The target is a carrier domain-containing protein from Dictyostelium, possibly just one domain of it.

Target sequence: MGKIDKSKNEEKLKKIIAKYLGTKIEKIELSTLITNTAETRPYGKLFELYAKIEKEFDIQVPVEDMDKIKTVLNCLNYINYHQEN

Starting antibody Fv, with heavy (HC) and light (LC) chains each numbered sequentially: VH: DVQLQESGPSLVKPSQTLSLTCSVTGDSITSGAWSWIRKFPGNRLEYMGYVFYKDKKAYNPSLKSRISITRDTSKNQYYLDLNSVTTEDTATYYCANLDYAYWGQGTLVTVSA VL: DIVLTQSPATLSVTPGNSVSLSCRASQSVGNKLHWYQQKSHESPRLLIKFATTLESGIPSRFSGSGSGTDFTLSINSVETEDFGMYFCQQDKGFRFTFGGGTKLEIK

The two are predicted to dock like this:
Amino acid sequence: MGKIDKSKNEEKLKKIIAKYLGTKIEKIELSTLITNTAETRPYGKLFELYAKIEKEFDIQVPVEDMDKIKTVLNCLNYINYHQEN
Amino acid sequence: DVQLQESGPSLVKPSQTLSLTCSVTGDSITSGAWSWIRKFPGNRLEYMGYVFYKDKKAYNPSLKSRISITRDTSKNQYYLDLNSVTTEDTATYYCANLDYAYWGQGTLVTVSA
Amino acid sequence: DIVLTQSPATLSVTPGNSVSLSCRASQSVGNKLHWYQQKSHESPRLLIKFATTLESGIPSRFSGSGSGTDFTLSINSVETEDFGMYFCQQDKGFRFTFGGGTKLEIK
């Protein structure tokens, strides 16, 4: 079984999310929503985020799993699980 | 000013494959979700499916065995192939991106012997 | 699949009167319910997104309400240009569906 650096994953993910949301990395918390609740329909932007996450963390995110990923924490847990398994 | 335009045959025989093209101008199809939707003669709309990044697809389960939605990003076009059509597939076919409420004008395809 | 049931199938109204169109979902869609208008020989036009948000450029006589499973499109003082088909559409998750439509016609 592989051991992953979960703190390195958290740091990388927060950088990606900060760029996606257009904000500073220090404003990104584990509870931060990655879906834009004020603008609730541009799935295209969300798909671009998932594409970058797949590339950065070398994982696959099937469309049926995307509903499970709403916060930074949800996303981080998804990444850590799929890199270990 | 994004425009979507459907093209393809207006008449297809039963058991053949219905093949349509959506040509997109004013935006790139490399990102976003690019859909096919059809309207039956009784005015019912059916969401058929879409293609998105890395050629991932999401299809209506009722069509899953017969449908293929693909894209060619170099031509900025995406495609519908619907296999083994019957007269029940007679409809107006729309290409669309619902994120931005972009719709093509629609093309009527009649399936008839 | 989430089934959206629209009622009535046909609604006849005299211009100037107000109407309400119903859309009911077979399971909760939260606020992921959108309303389209389609007139003869035109493509669908988005009216209301996320149950209650009026799309830019749509007249204020249109409004949406509801959440979860029961949704309503209201048209205050119907105008002659409003006749046509109305569809609800849900995008909870990534498999979208449409309702069967309500035809709004002149009485």

Nothing here is measured: every structure and every outcome is a prediction.

Round 1 makes two replacements, L to Y at position 98 in HC CDR3 and F to Y at position 94 in LC CDR3. Against the starting design, predicted binding is worse. HC L98 has a backbone hydrogen bond to target R41, and LC F94 rests on target Y43, F47, V63, M66 and D67. A hydroxyl may suit that mostly nonpolar patch poorly, but the variant has no reliable pose to check. The starting design stays.

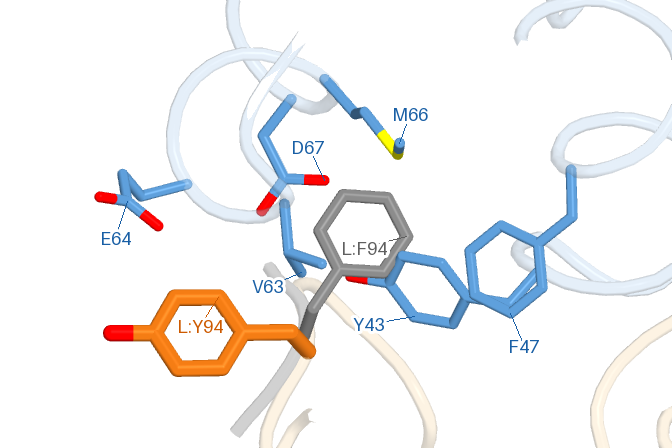
LC F to Y at position 94 near target Y43, F47, V63 and M66, with the old side chain gray, the new one orange and the target blue. Each close-up shows one of several predicted models, with close polar atoms joined by dashes; only those that persist from model to model count as bonds in the text.

In round 2, with K to R at position 56 in HC CDR2 and G to N at LC position 93, the Fv is expected to bind more strongly. HC R56 keeps the salt bridge to target E54 and adds a hydrogen bond to the V61 backbone. LC N93 meets target E64 and hydrogen-bonds through its backbone to D67, which also gains a salt bridge from LC K32. These gains may outweigh lost bonds to target R41 and Y43. Both replacements carry forward.

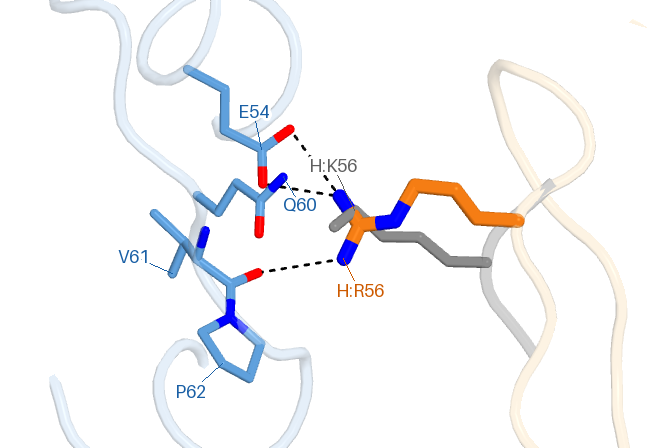
HC K to R at position 56, near target E54 and V61.

Round 3 tries HC R to Q at position 56 and D to N at 99, with LC D to E at 91 and F to M at 94. Modelled affinity falls steeply, and no dependable pose emerges. Glutamine cannot replace the HC R56 salt bridge to target E54, while lengthening LC D91 may upset its pairing with target R41. HC D99 also loses its charge beside that arginine. None is kept.

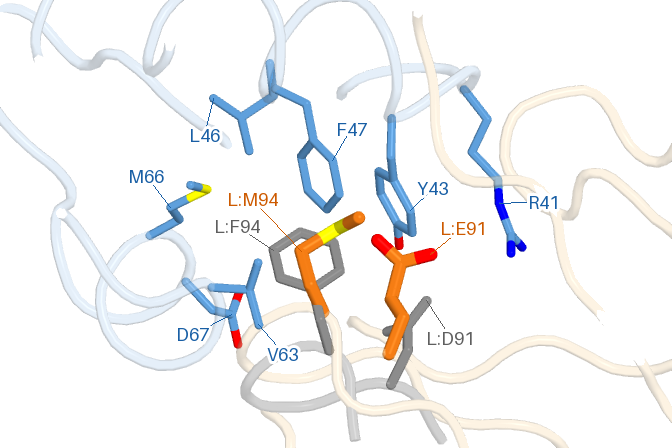
LC F to M at position 94 and D to E at 91, overlaid on the earlier pose near target R41, Y43 and F47.

Round 4 combines HC Y to V at position 53 and L to M at 98 with LC F to Y at both 50 and 94. My read is a large loss of predicted affinity, with the placement unresolved. HC Y53, in CDR2, covers target F47 and A51 and hydrogen-bonds to E54; valine is probably too short to cover them. LC Y94 again accompanies a loss, though never alone. All four are dropped.

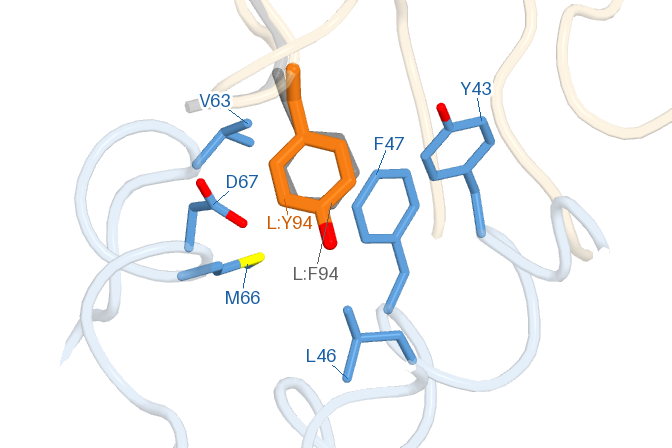
LC F to Y at position 94, near target Y43, L46, F47 and V63.

Round 5 tests HC F to H at position 52 and D to F at 99. Compared with the best design so far, computed binding is worse. HC H52 still touches target F47 and V63, but is more polar than these partners may favor. HC F99 reaches the same pair while LC F94 loses F47, suggesting that the rings compete for space. Neither is retained.

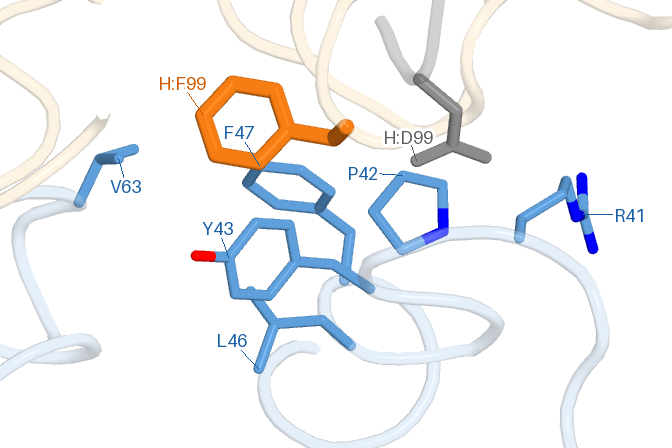
HC D to F at position 99, near target Y43, F47 and V63.

With round 6's HC Y to W at position 53 and LC K to V at 32, the Fv is predicted to bind far less strongly. Valine in LC CDR1 cannot keep the salt bridge to target D67, and tryptophan may fit awkwardly over target F47 and A51. Without a trustworthy pose the cause stays open, and both are discarded.

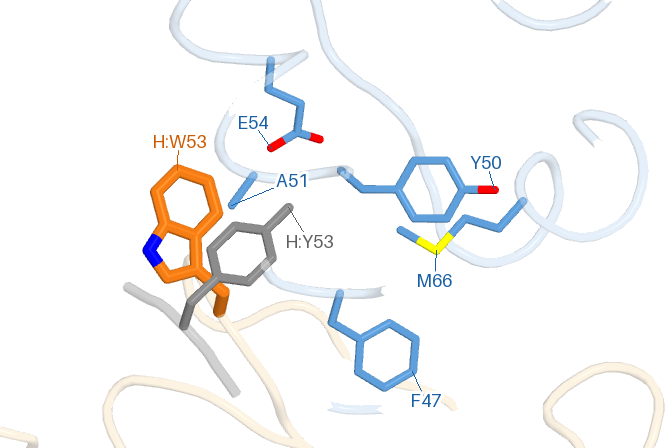
HC Y to W at position 53, near target F47, A51 and E54.

For round 7, HC F to I at position 52 and R to K at 56 plus LC K to N at 32 and F to L at 94, expected affinity rises. HC I52 retains target F47 and V63, and HC K56 keeps both of the arginine's bonds. LC L94 holds the ring's contacts, adding target M66 and a backbone hydrogen bond to D67. LC N32 gives up the D67 salt bridge, but HC K54 gains one to target E54. The shapes of HC I52 and LC L94 may fit this patch better than the rings, though neither is tested alone. All four carry forward.

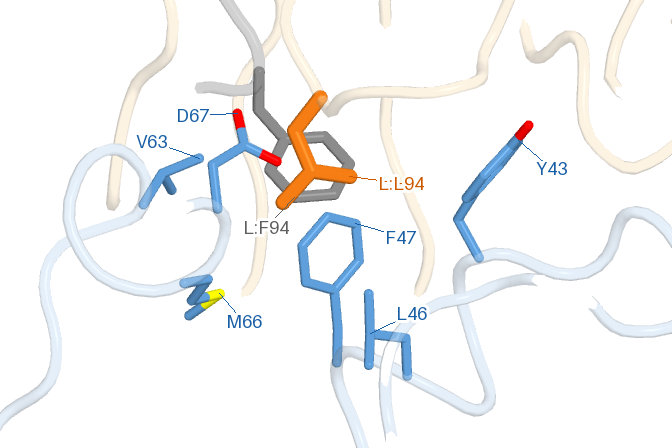
LC F to L at position 94, near target L46, F47, V63, M66 and D67.

Round 8 brings HC I to S at position 52 and D to Y at 99, with LC F to V at 50 and D to F at 91. I read this as a major loss in modelled affinity. No convincing complex forms, but the chemistry suggests why: both acids near target R41 become rings, removing the LC D91 salt bridge, while smaller residues offer less cover for target F47 and R41. The set is rejected.

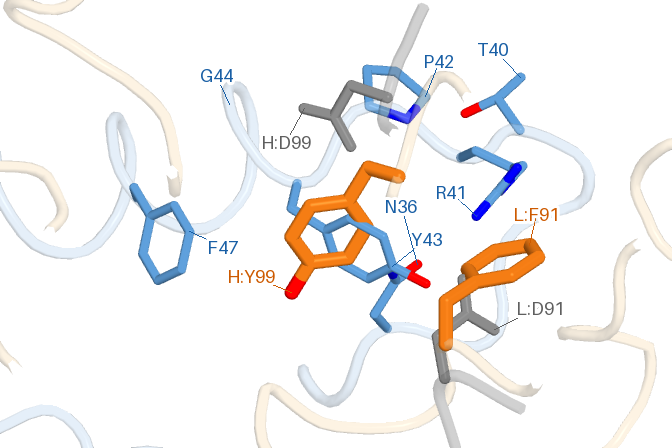
HC D to Y at position 99 and LC D to F at 91, overlaid on the earlier pose near target R41, P42 and Y43.

Round 9 tests HC I to L at position 52 and A to Y at 58, with LC H to F at 34 and F to Y at 50. Predicted binding is far worse than for the best design so far. HC L52 loses target V63, and HC Y58 finds no lasting partner. LC Y50 still meets target R41, but LC F34 loses the histidine's hydrogen bond to it, and HC L98 loses its own. Weaker anchoring of R41 plausibly contributes. Nothing carries forward.

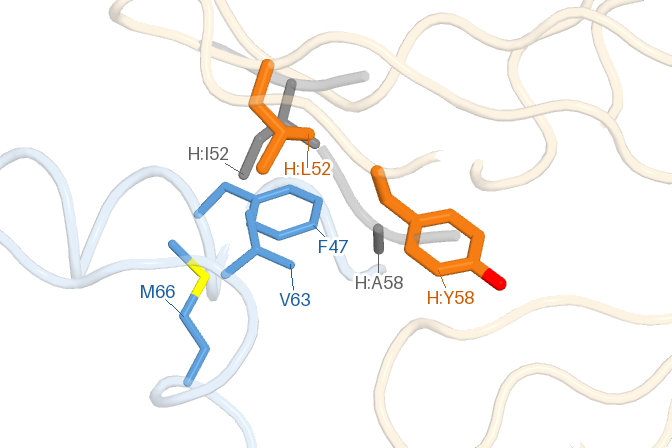
HC I to L at position 52 and A to Y at 58, near target F47, V63 and M66.

Given round 10's LC N to Y at position 93 and L to M at 94, the Fv should bind about as strongly, by prediction. LC Y93 leans on target D67. LC M94, flexible and nonpolar, retains target F47, V63, M66 and the D67 bond but loses Y43 and L46. LC H34 also loses its bond to target R41. The changes may offset each other, and the best design so far stands.

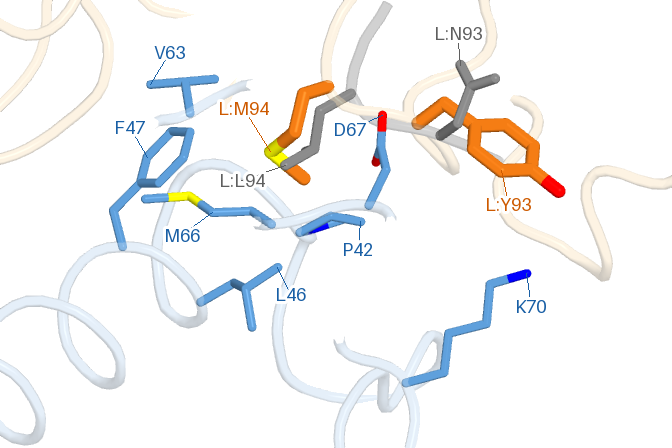
LC L to M at position 94 and N to Y at 93, near target F47, V63, M66 and D67.

For round 11, HC K to T at position 57 and D to E at 99, computed affinity goes up. HC position 57 only grazes target V63 either way. HC E99 keeps its charge and its contact with target Y43, but loses P42 and G44, while LC D91 loses a hydrogen bond to Y43. The contacts do not explain the gain. Both replacements are kept.

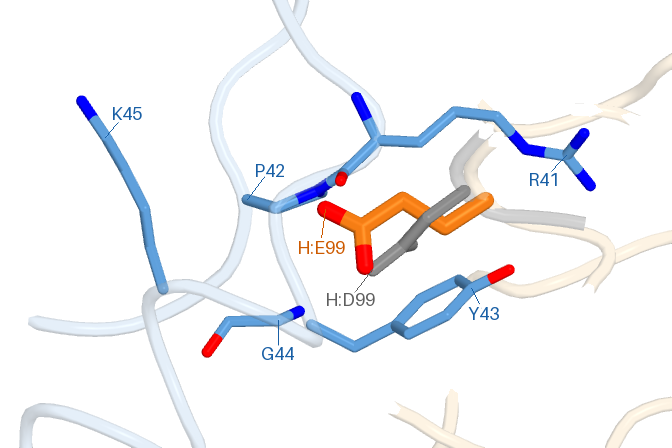
HC D to E at position 99, near target R41, P42, Y43 and G44.

Round 12 pairs HC K to Y at position 54 with LC L to F at 94, and my read is a loss of predicted affinity. HC Y54 merely rests against target E54, where lysine forms a salt bridge. LC F94 keeps the leucine's contacts and adds target Y43, so the lost charge pair is the more visible suspect. Both are dropped.

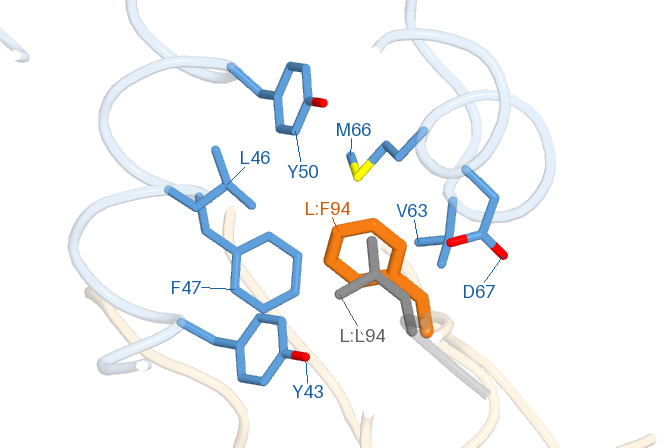
LC L to F at position 94, near target Y43, F47, V63 and M66.

Round 13 tries HC E to W at position 99 and LC H to W at 34. Relative to the best design so far, modelled binding is worse. HC W99 spreads over target P42, Y43 and G44 but loses the hydrogen bond to Y43. LC W34 scarcely reaches target R41, and LC L94 loses V63 and its D67 bond. The added bulk may shift the whole fit. Neither stays.

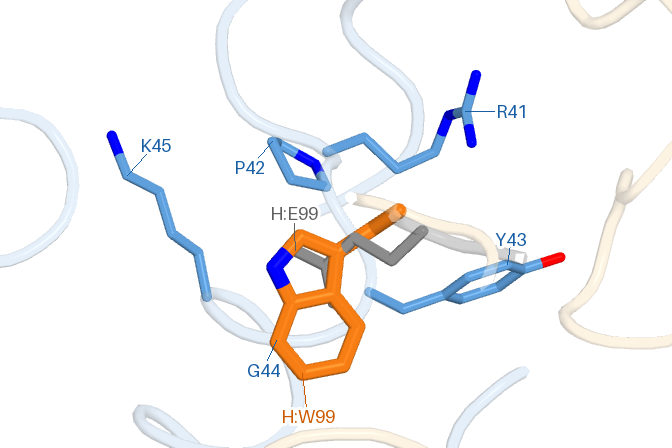
HC E to W at position 99, near target P42, Y43 and G44.

If round 14's HC Y to L at position 53 is combined with LC D to E at 91, N to D at 93 and R to P at 95, binding is predicted to be much weaker. The pose becomes uncertain. Leucine removes the ring over target F47 and A51, and the acid paired with target R41 is again lengthened. LC CDR3 also turns more negative beside target D67, which may repel it. All are discarded.

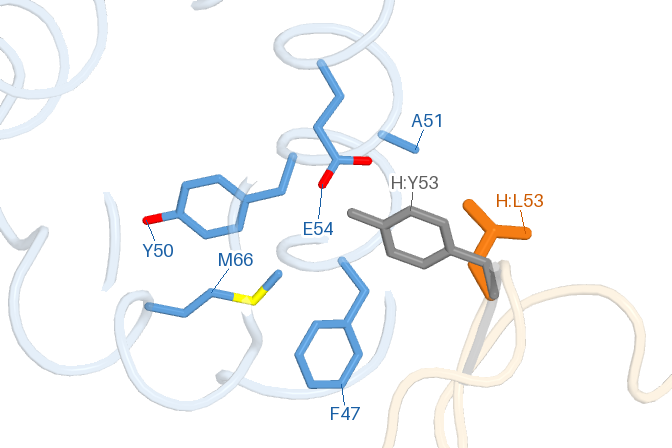
HC Y to L at position 53, near target F47, A51 and E54.

For round 15, HC Y to F at position 53 and LC N to G at 93, expected affinity holds about level. HC F53 loses the hydrogen bonds to target A51 and E54 but extends its packing to Y50 and M66, suggesting the ring matters more than the hydroxyl. LC position 93 only brushes target D67 in both forms. The best design so far is unchanged.

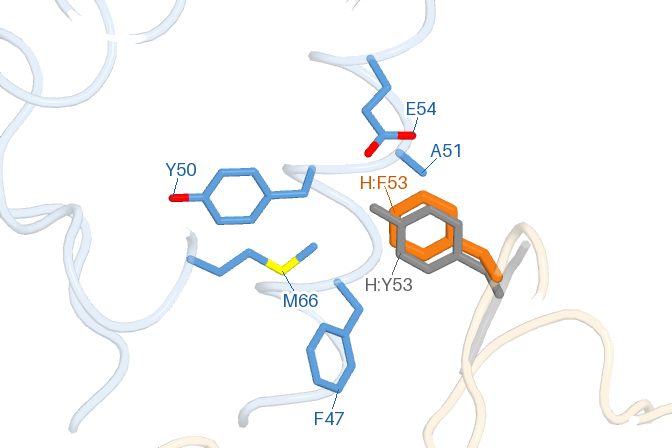
HC Y to F at position 53, near target F47, Y50, A51, E54 and M66.

Round 16 makes HC L to P at position 98 and LC L to R at 94. My read is that modelled affinity drops. Proline, which constrains the backbone, loses the hydrogen bond to target R41. LC R94 gains a salt bridge to target D67 but abandons L46, F47 and M66, probably a poor trade. Neither is kept.

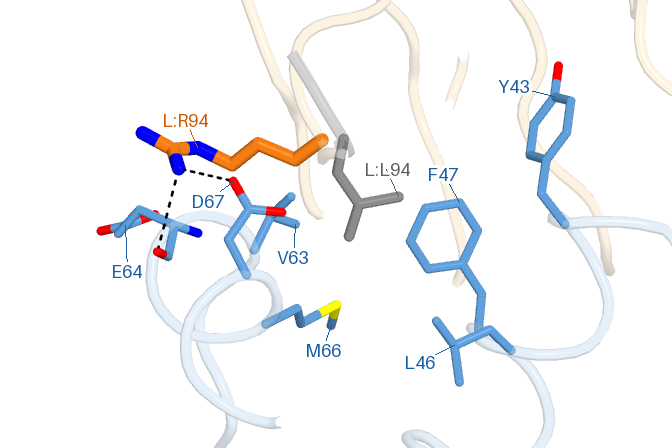
LC L to R at position 94, near target F47, V63, E64 and D67.

Round 17 tests LC Q to E at position 89 and L to I at 94, and predicted binding is worse than for the best design so far. LC E89 gains a salt bridge to target R41, but LC I94 loses target L46, F47 and M66, and LC D91 loses Y43. Isoleucine branches nearer the backbone and may not reach as deep as leucine. Both are dropped.

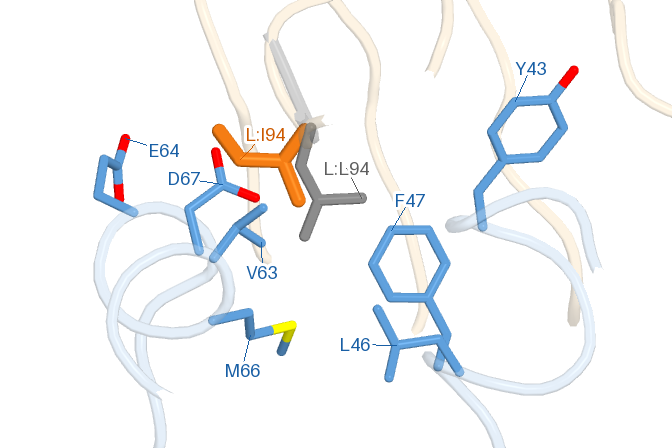
LC L to I at position 94, near target L46, F47, V63, M66 and D67.

The overall best design comes from round 11 and is predicted to bind far better than the start, in a confident pose. It carries HC I52, T57 and E99 and LC N32, N93 and L94, with HC position 56 back to K.

Final sequence: VH: DVQLQESGPSLVKPSQTLSLTCSVTGDSITSGAWSWIRKFPGNRLEYMGYVIYKDKTAYNPSLKSRISITRDTSKNQYYLDLNSVTTEDTATYYCANLEYAYWGQGTLVTVSA VL: DIVLTQSPATLSVTPGNSVSLSCRASQSVGNNLHWYQQKSHESPRLLIKFATTLESGIPSRFSGSGSGTDFTLSINSVETEDFGMYFCQQDKNLRFTFGGGTKLEIK

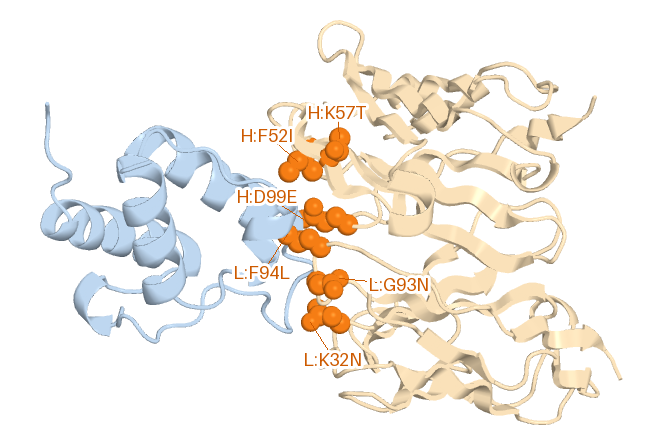
The final complex, with the target pale blue, the binder pale orange and side chains that differ from the start as orange spheres.

The predictions favor nonpolar cover for the target's helical patch of L46, F47, V63 and M66: leucine at LC 94, perhaps methionine, alongside HC I52, HC Y50 and a Y or F ring at HC 53. Target E54 is best met by positive side chains at HC 54 and 56. Target R41 favors a short acid at LC 91, packing from LC H34 and F50, and a backbone hydrogen bond from HC 98, with an acid at HC 99 beside target Y43.

Since replacements always come in groups, the cautions are inferences. The predictions disfavor aromatic bulk at HC 99 or LC 34, proline at HC 98, V, L or W at HC 53, and Y, R or I at LC 94. Above all, they argue against giving up the nonpolar packing to gain another salt bridge.